The target is a putative small protein from Bacteroidota.

Target sequence: MNNTQKIVSVELPSDILLALNSNEAELKSHIKISLALRLFQQQKLTLGKAAQLAGVSRLNFEKLLAENGIPISHLDIDDVYSDSEKLL

Starting nanobody, numbered sequentially along its chain: QVQLQESGGGLVQAGGSLRLSCAASERIFSINSMGWYRQAPGKEREFVATIVSGGSIDYADSVKGRFTISRDNAKNTVYLQMNSLKPEDTAVYYCAAKRYLLSGFYSYWGQGTQVTVSS

This is the structural model for those sequences.
């Protein structure tokens, strides 16, 4: 399928752009980036899928994670279980 | 701390052109947008143009077709090409850079450059 875009319409307060001292392009970008960072932090998305949601390259998304203090690799459960397998 | 420096303002006749530049003092990987706002005497600051990190661009309706924003990511610099200038474009033009962190939304502003369009 060549069409990978889906439009989701969200109603926001009519003065949101004024309140944020912002514009439509910035708001759209802010929404996508904030959601992508949150969902990656919550382990709901892979790195590649989160970068796609944010609308940036994988490399640039990794920079965003670093700037927000979100580790790309957490304590991997596989790493922990590998060590704990020896304890069984 | 992002510091922004505008340049390129001045006096020009109606119908003329100016090019504004805004350089950030350092490279910041978290700059999510850079853009231009303007404020005429006795009026509220208004949006002019923005470019976001993903490349999307937005313009105020009053400048569409006459103004073009561009950027040089290697230099952390944005430009505003202003053509077909009108007396109504007279204002102090401010550069803005914005960061969207989970901890907060941060805006950084330049000191402004005066653009005056004589009739």
């Amino acid at each position: 399928m060549n069409n990978t875009q889906k439009i989701v319409s969200v109603e926001l307060p009519s003065d949101i752009l004024l309140a944020l001292n912002s514009n439509e392009a910035e708001l759209k970008s802010h929404i996508k980036i904030s959601l992508a960072l949150r969902l990656f932090q919550q382990q709901k998305l892979t790195l590649g899928k989160a970068a796609q949601l944010a609308g940036v390259s994988r490399l640039n998304f990794e920079k965003l994670l670093a700037e927000n203090g979100i580790p790309i690799s957490h304590l991997d459960i596989d790493d922990v279980y590998s060590d704990s397998e020896k304890l069984l | 701390q992002v510091q922004l420096q505008e340049s390129g303002g001045g006096l020009v006749q109606a119908g003329g052109s100016l090019r504004l530049s805004c350089a950030a003092s350092e490279r910041i990987f978290s700059i999510n947008s850079m853009g231009w706002y303007r404020q005429a005497p006795g009026k509220e600051r208004e949006f002019v143009a923005t470019i976001v990190s993903g490349g999307s661009i937005d313009y105020a309706d009053s400048v569409k077709g006459r103004f073009t924003i561009s950027r040089d990511n290697a230099k952390n610099t944005v430009y505003l090409q202003m053509n077909s200038l009108k007396p109504e474009d007279t204002a102090v033009y401010y550069c803005a850079a914005k960061r969207y962190l989970l901890s907060g939304f941060y805006s950084y502003w330049g000191q402004g450059t005066q653009v005056t369009v004589s009739s």

All structures and outcomes here are computed predictions, not laboratory measurements.

## Round 1: S33M

Binder S33, in CDR1, rests against target E26 and hydrogen-bonds to it. Would S33M be expected to give a better binder than the starting design?

Result: No, an equivalent one, so the starting design remains the baseline. The variant cannot be placed reliably on the target, leaving methionine's contacts unknown.

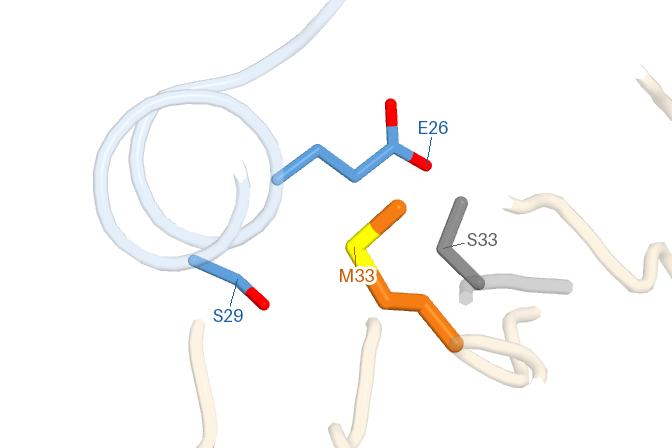
S33M near target E26 and S29, with the old side chain gray, the new one orange and target residues blue. Each close-up shows one of several predicted models, with close polar atoms joined by dashes; the discussion ignores those that don't recur across predictions.

## Round 2: L101V

Binder L101, in CDR3, only grazes target E67 and N68. Is L101V a predicted improvement over the baseline?

Result: No, it is on par, and leucine stays. The binding geometry is uncertain, but a residue with so little contact may have little to lose from shortening.

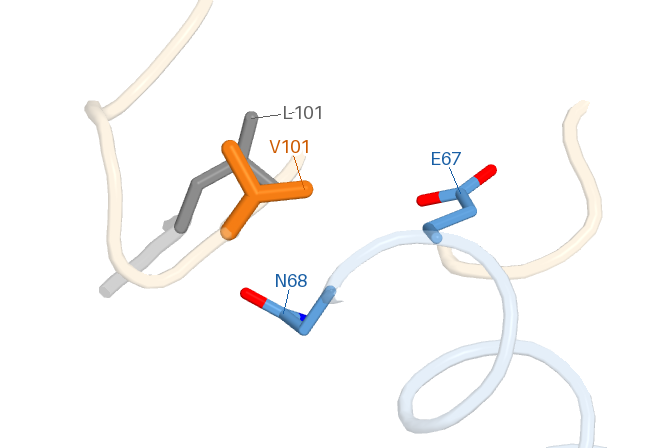
L101V beside target E67 and N68.

## Round 3: L102F

Binder L102, in CDR3, lies against target L37 and N68, and its backbone hydrogen-bonds to N68. Does L102F hurt predicted binding?

Result: No, it is essentially neutral, and the baseline stands. No dependable structure shows how the larger ring fits.

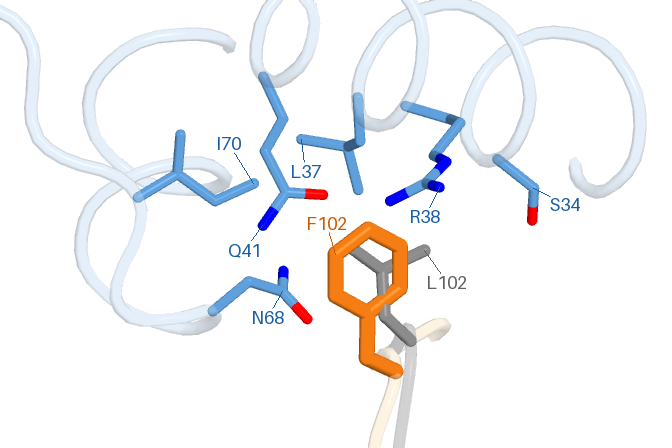
L102F among target S34, L37, R38, Q41, N68 and I70.

## Round 4: G54S and Y100F

Binder G54, in CDR2, brushes target G55, while binder Y100, in CDR3, leans on target H30. Do G54S and Y100F together weaken or strengthen predicted binding?

Result: They strengthen it, and both enter the baseline. S54 settles against target G55, and F100 meets target E26, S29, H30 and I33. Serine may fill a small gap, and losing the hydroxyl may seat the ring better against the helix, but their contributions cannot be separated.

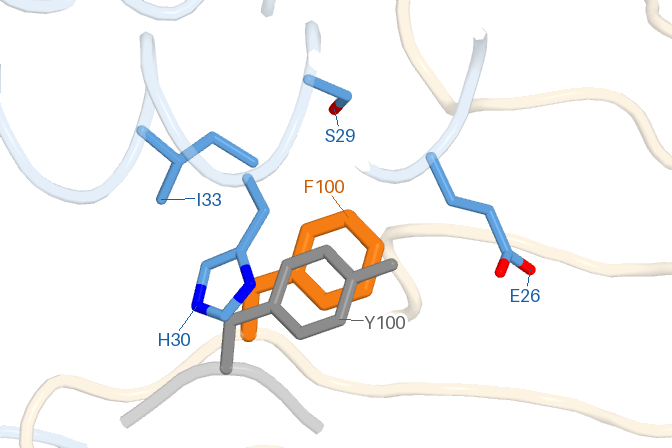
Y100F with target E26, S29, H30 and I33.

## Round 5: S54H and L101S

Binder S54 now contacts target G55, and binder L101 contacts target N68. Do S54H and L101S impair modelled binding?

Result: Yes, it is impaired, and neither is kept. The variant's placement is unreliable, so crowding by histidine and loss of leucine's nonpolar surface are only possible explanations.

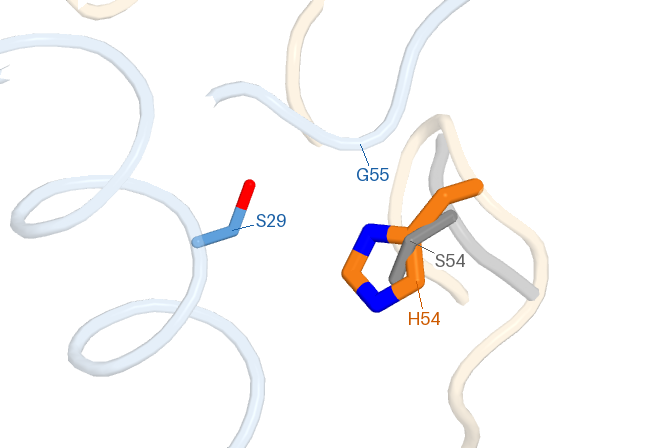
S54H near target S29 and G55.

## Round 6: D58Y and F105S

Binder D58, in CDR2, touches target N23 and hydrogen-bonds to the backbone of target E24. Binder F105, in CDR3, skims target L20, S22, E26 and H30. Would D58Y with F105S be expected to give a better binder?

Result: No, a worse one, and the baseline holds. Y58 still touches target N23 but lacks the hydrogen bond, and S105 skims only target H30. Binder T50 also loses its hold on target N23 and E26. Disruption of this polar patch may be the cost, though either substitution could be responsible.

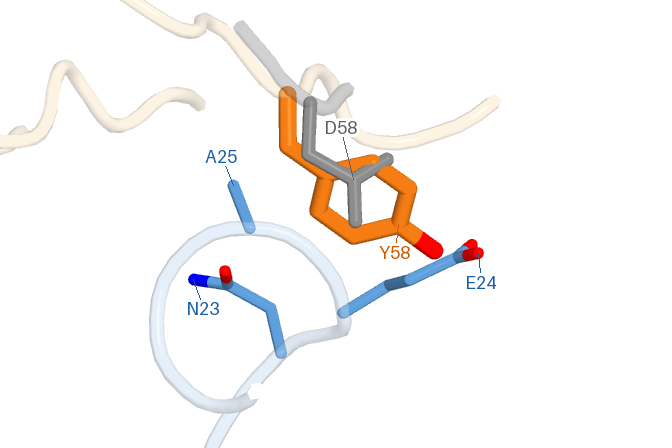
D58Y beside target N23, E24 and A25.

## Round 7: I28N

Binder I28, in CDR1, makes only glancing contact with target E67. Is I28N a predicted improvement?

Result: No, it is on par and is not adopted. N28 just reaches target K63 and E67, probably too loosely for its amide to matter.

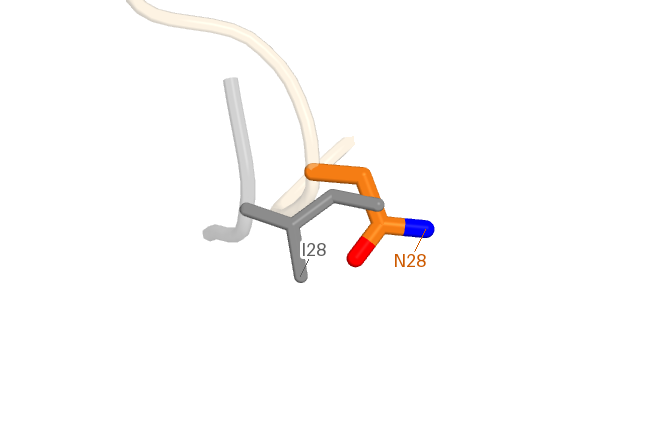
I28N, with no target residue near enough to be drawn.

## Round 8: N32L

Binder N32, in CDR1, sits against target I33. Does N32L hurt predicted binding?

Result: No, it actually helps, and joins the baseline. L32 itself has no consistent target contact. However, binder I28 now presses on target E67, and binder S30 trades its backbone hydrogen bond with E67 for bonds to target N60 and K63. Binder S33 loses its bond to target E26. The benefit may be indirect, arising from a repositioned CDR1.

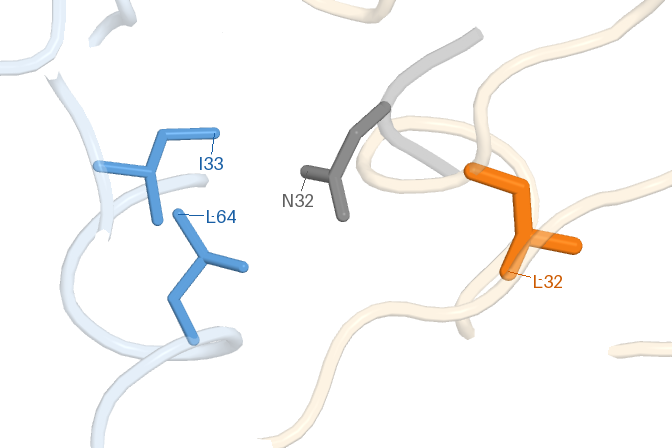
N32L with target I33 and L64.

## Round 9: I57T and L101G

Binder I57, in CDR2, grazes target A25, and binder L101 now rests on target E67. Do I57T and L101G weaken or strengthen computed binding?

Result: They weaken it and are dropped. T57 still grazes target A25, while G101 only brushes target H30, S34 and N68. Binder S33 and F100 gain contact with target E26, but F100 leaves target I33 and S34, and binder L102 also leaves S34. Glycine may loosen CDR3, although its effect is not isolated.

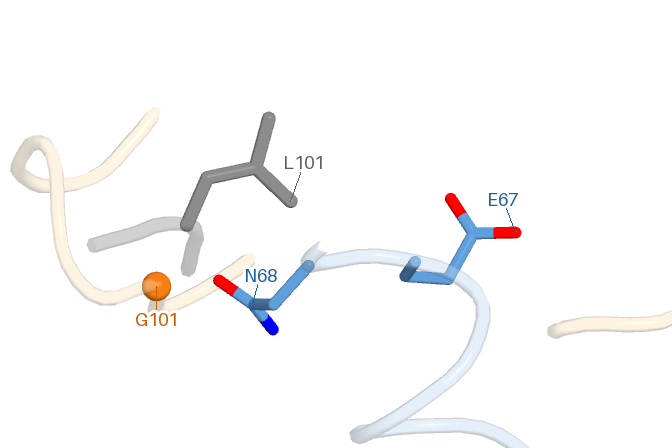
L101G beside target E67 and N68.

## Round 10: S30D and S56I

Binder S30 hydrogen-bonds to target N60 and K63, while binder S56, in CDR2, scarcely reaches target A25. Do S30D and S56I impair predicted binding?

Result: Yes, severely, so both serines stay. No trustworthy arrangement of the complex emerges. Aspartate might be repelled by nearby target E67, or isoleucine might be poorly suited to polar surroundings.

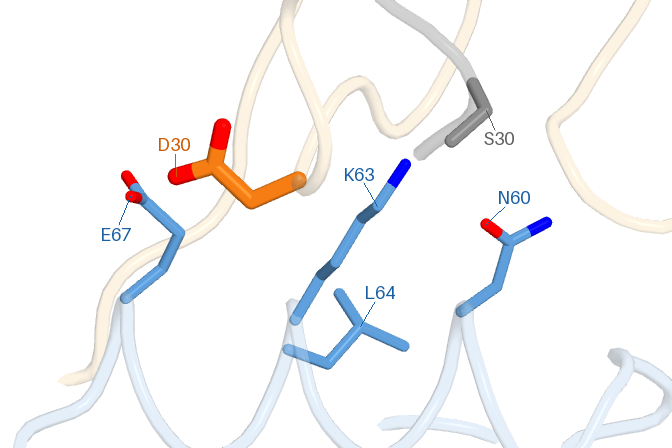
S30D, laid onto the earlier design's pose, with target N60, K63, L64 and E67.

## Round 11: I28N and S56D

Binder I28 lies against target E67, and binder S56 lightly touches target A25. Would I28N with S56D be expected to give a better binder?

Result: Yes, and the pair enters the baseline. N28 contacts target K63 and E67, hydrogen-bonding to the latter, while D56 forms a salt bridge with target K28. These gains apparently outweigh a new like-charge approach between the binder's own E26 and target E67. I28N alone is neutral in round 7, but that baseline lacks L32, so the credit cannot go to S56D alone.

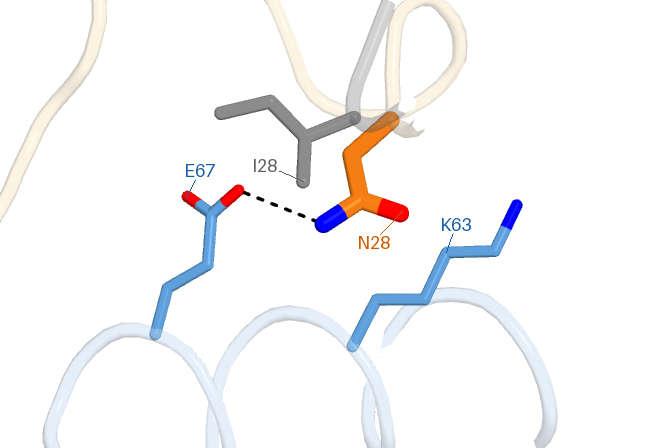
I28N with target K63 and E67.

## Round 12: I31G

Binder I31, in CDR1, nestles among target N60, K63, L64 and E67. Is I31G a predicted improvement?

Result: No, it is a large step backward, and isoleucine stays. G31 makes no lasting contact, binder S30 loses its bond to target K63, and binder L102 leaves target S34. Isoleucine's branched, nonpolar side chain probably anchors the loop on this helix.

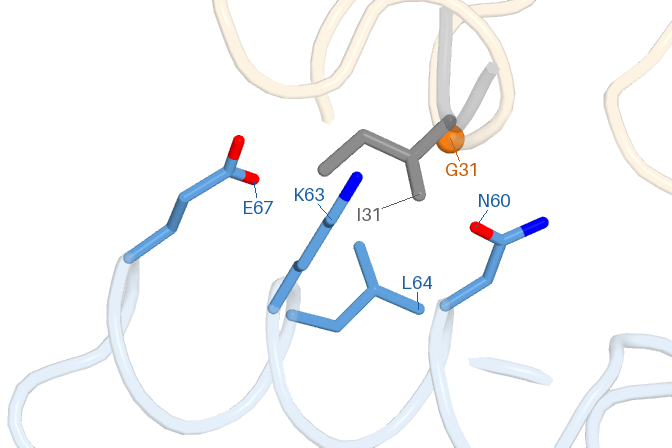
I31G among target N60, K63, L64 and E67.

## Round 13: N28G

Binder N28 touches target K63 and E67 and hydrogen-bonds to E67. Does N28G hurt modelled binding?

Result: Yes, it suffers, and asparagine is retained. G28 has no stable contact with the target, suggesting that the amide side chain is useful in this baseline.

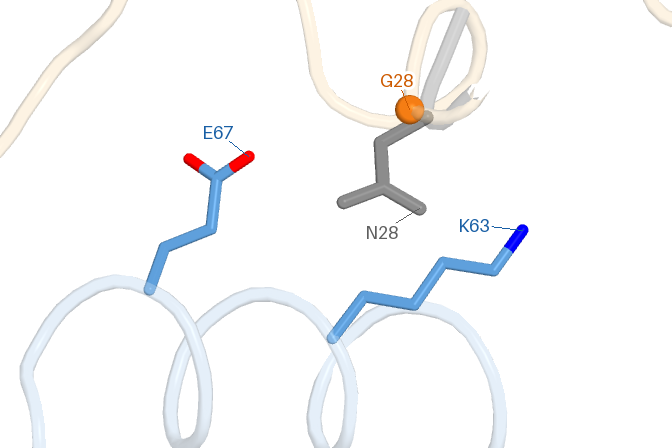
N28G near target K63 and E67.

## Round 14: S54D

Binder S54 sits against G55 in a target loop. Does S54D weaken or strengthen predicted binding?

Result: It weakens it, leaving the baseline unchanged. D54 only skims target K32, G55 and V56, with no salt bridge to the lysine. A small, neutral side chain may fit this spot better than a strongly hydrated carboxylate.

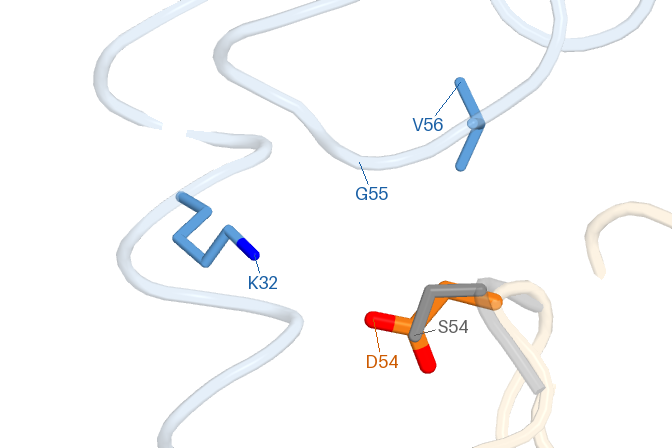
S54D with target K32, G55 and V56.

## Round 15: D56R

Binder D56 forms a salt bridge with target K28. Does D56R impair computed binding?

Result: Yes, it is impaired, and aspartate stays. R56 puts positive charge near target K28, and binder D58 loses its hydrogen bond to the backbone of target E24. Turning attraction into repulsion is the likely cause.

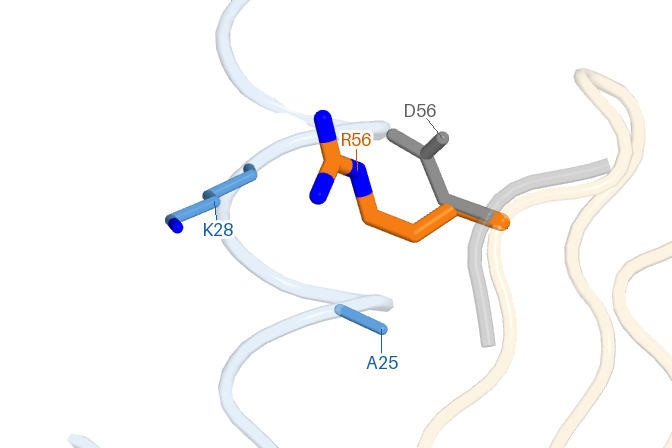
D56R beside target A25 and K28.

## Round 16: I31Y and V52Q

Binder I31 contacts target N60, K63, L64 and E67, while binder V52, in CDR2, covers target A25, E26 and S29. Would I31Y with V52Q be expected to give a better binder?

Result: No, a far worse one, and both are discarded. Y31 hydrogen-bonds to target E67 but leaves N60, and Q52 hydrogen-bonds to target S29 but leaves A25. Binder Y37, T50 and L101 gain contacts, while binder L102 loses target S34. Either larger, more polar side chain may spoil a close fit that new hydrogen bonds cannot replace.

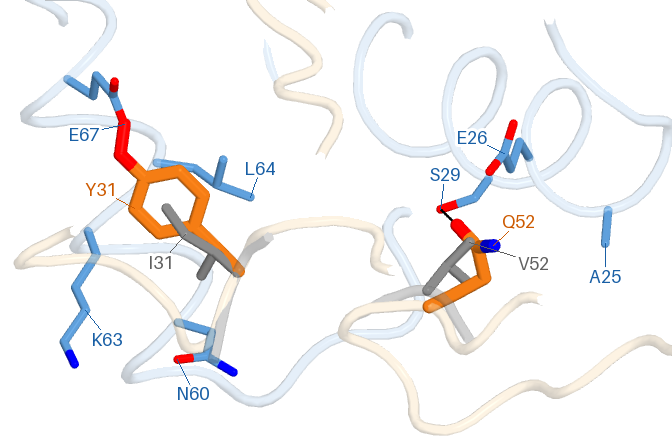
I31Y and V52Q with target A25, E26, S29, N60, K63, L64 and E67.

## Round 17: N28T and V52T

Binder N28 touches target K63 and hydrogen-bonds to target E67, and binder V52 rests on target A25, E26 and S29. Is N28T with V52T a predicted improvement?

Result: No, it is a step backward and is not kept. T28 preserves the hydrogen bond but loses target K63. T52 keeps valine's partners, and binder F100 gains target L37. The lost lysine contact or the added polarity at binder position 52 could be responsible.

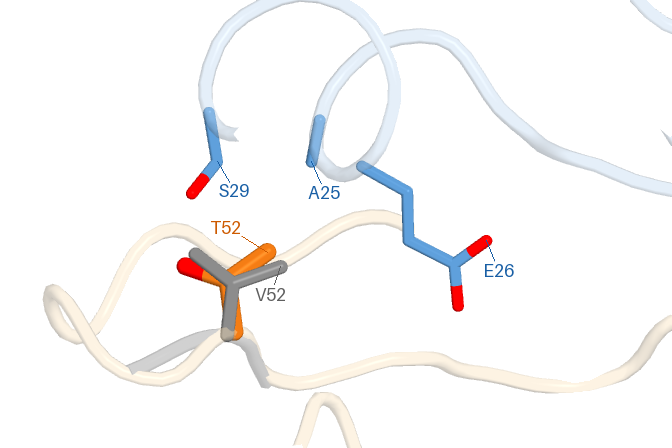
V52T against target A25, E26 and S29.

## Round 18: T50Q

Binder T50, in CDR2, lies against target N23. Does T50Q hurt predicted binding?

Result: Yes, it suffers greatly, and threonine stays. Q50 hydrogen-bonds to target N23 and E26 and presses against E26, so the contacts do not explain the loss.

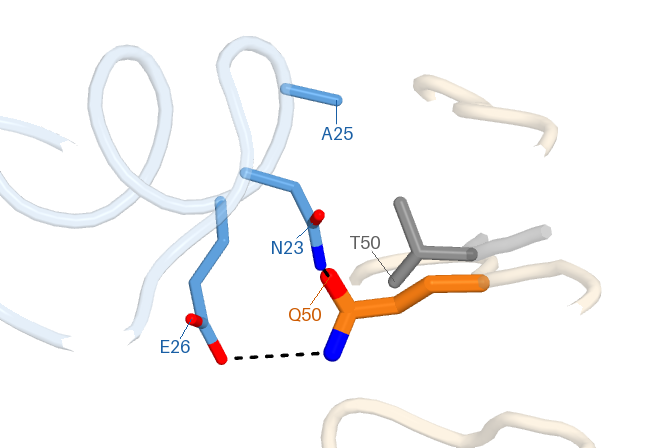
T50Q near target N23, A25 and E26.

## What the target wants

The best design carries I28N, N32L, G54S, S56D and Y100F. It is predicted to bind far better than the start, with moderate confidence in the modelled interface.

Final sequence: QVQLQESGGGLVQAGGSLRLSCAASERNFSILSMGWYRQAPGKEREFVATIVSSGDIDYADSVKGRFTISRDNAKNTVYLQMNSLKPEDTAVYYCAAKRFLLSGFYSYWGQGTQVTVSS

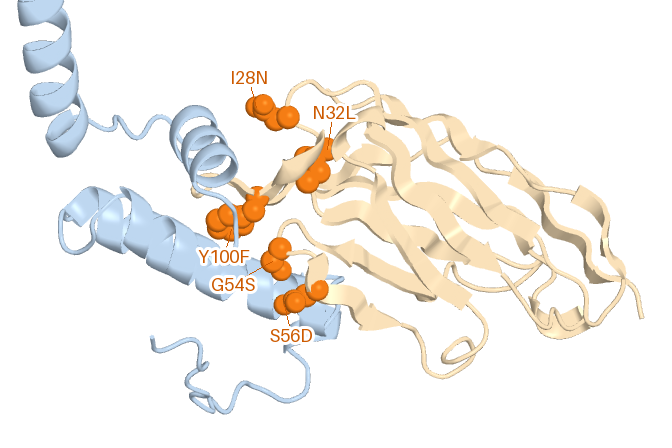
The final complex, with the target pale blue, the binder pale orange and substituted side chains as orange spheres.

Along the target helix from N60 to N68, the predictions favor branched, nonpolar I31 on the binder, supported by hydrogen bonds from N28 and S30 and, apparently indirectly, by L32. In CDR3, they are consistent with an aromatic residue at 100 against target H30 and nonpolar residues at 101 and 102. Binder K98 and R99 form salt bridges with target E26 and E67, respectively, though neither is tested by substitution.

In CDR2, the predictions favor compact side chains: T50 against target N23, V52 against target A25, E26 and S29, and neutral S54 against target G55. They also favor negative charge at binder position 56, facing target K28.

They argue against glycine at binder positions 28 or 31, glutamine at 50, aspartate at 54 and arginine at 56. Here, enlarging a compact interface residue can worsen predicted binding even when it adds hydrogen bonds.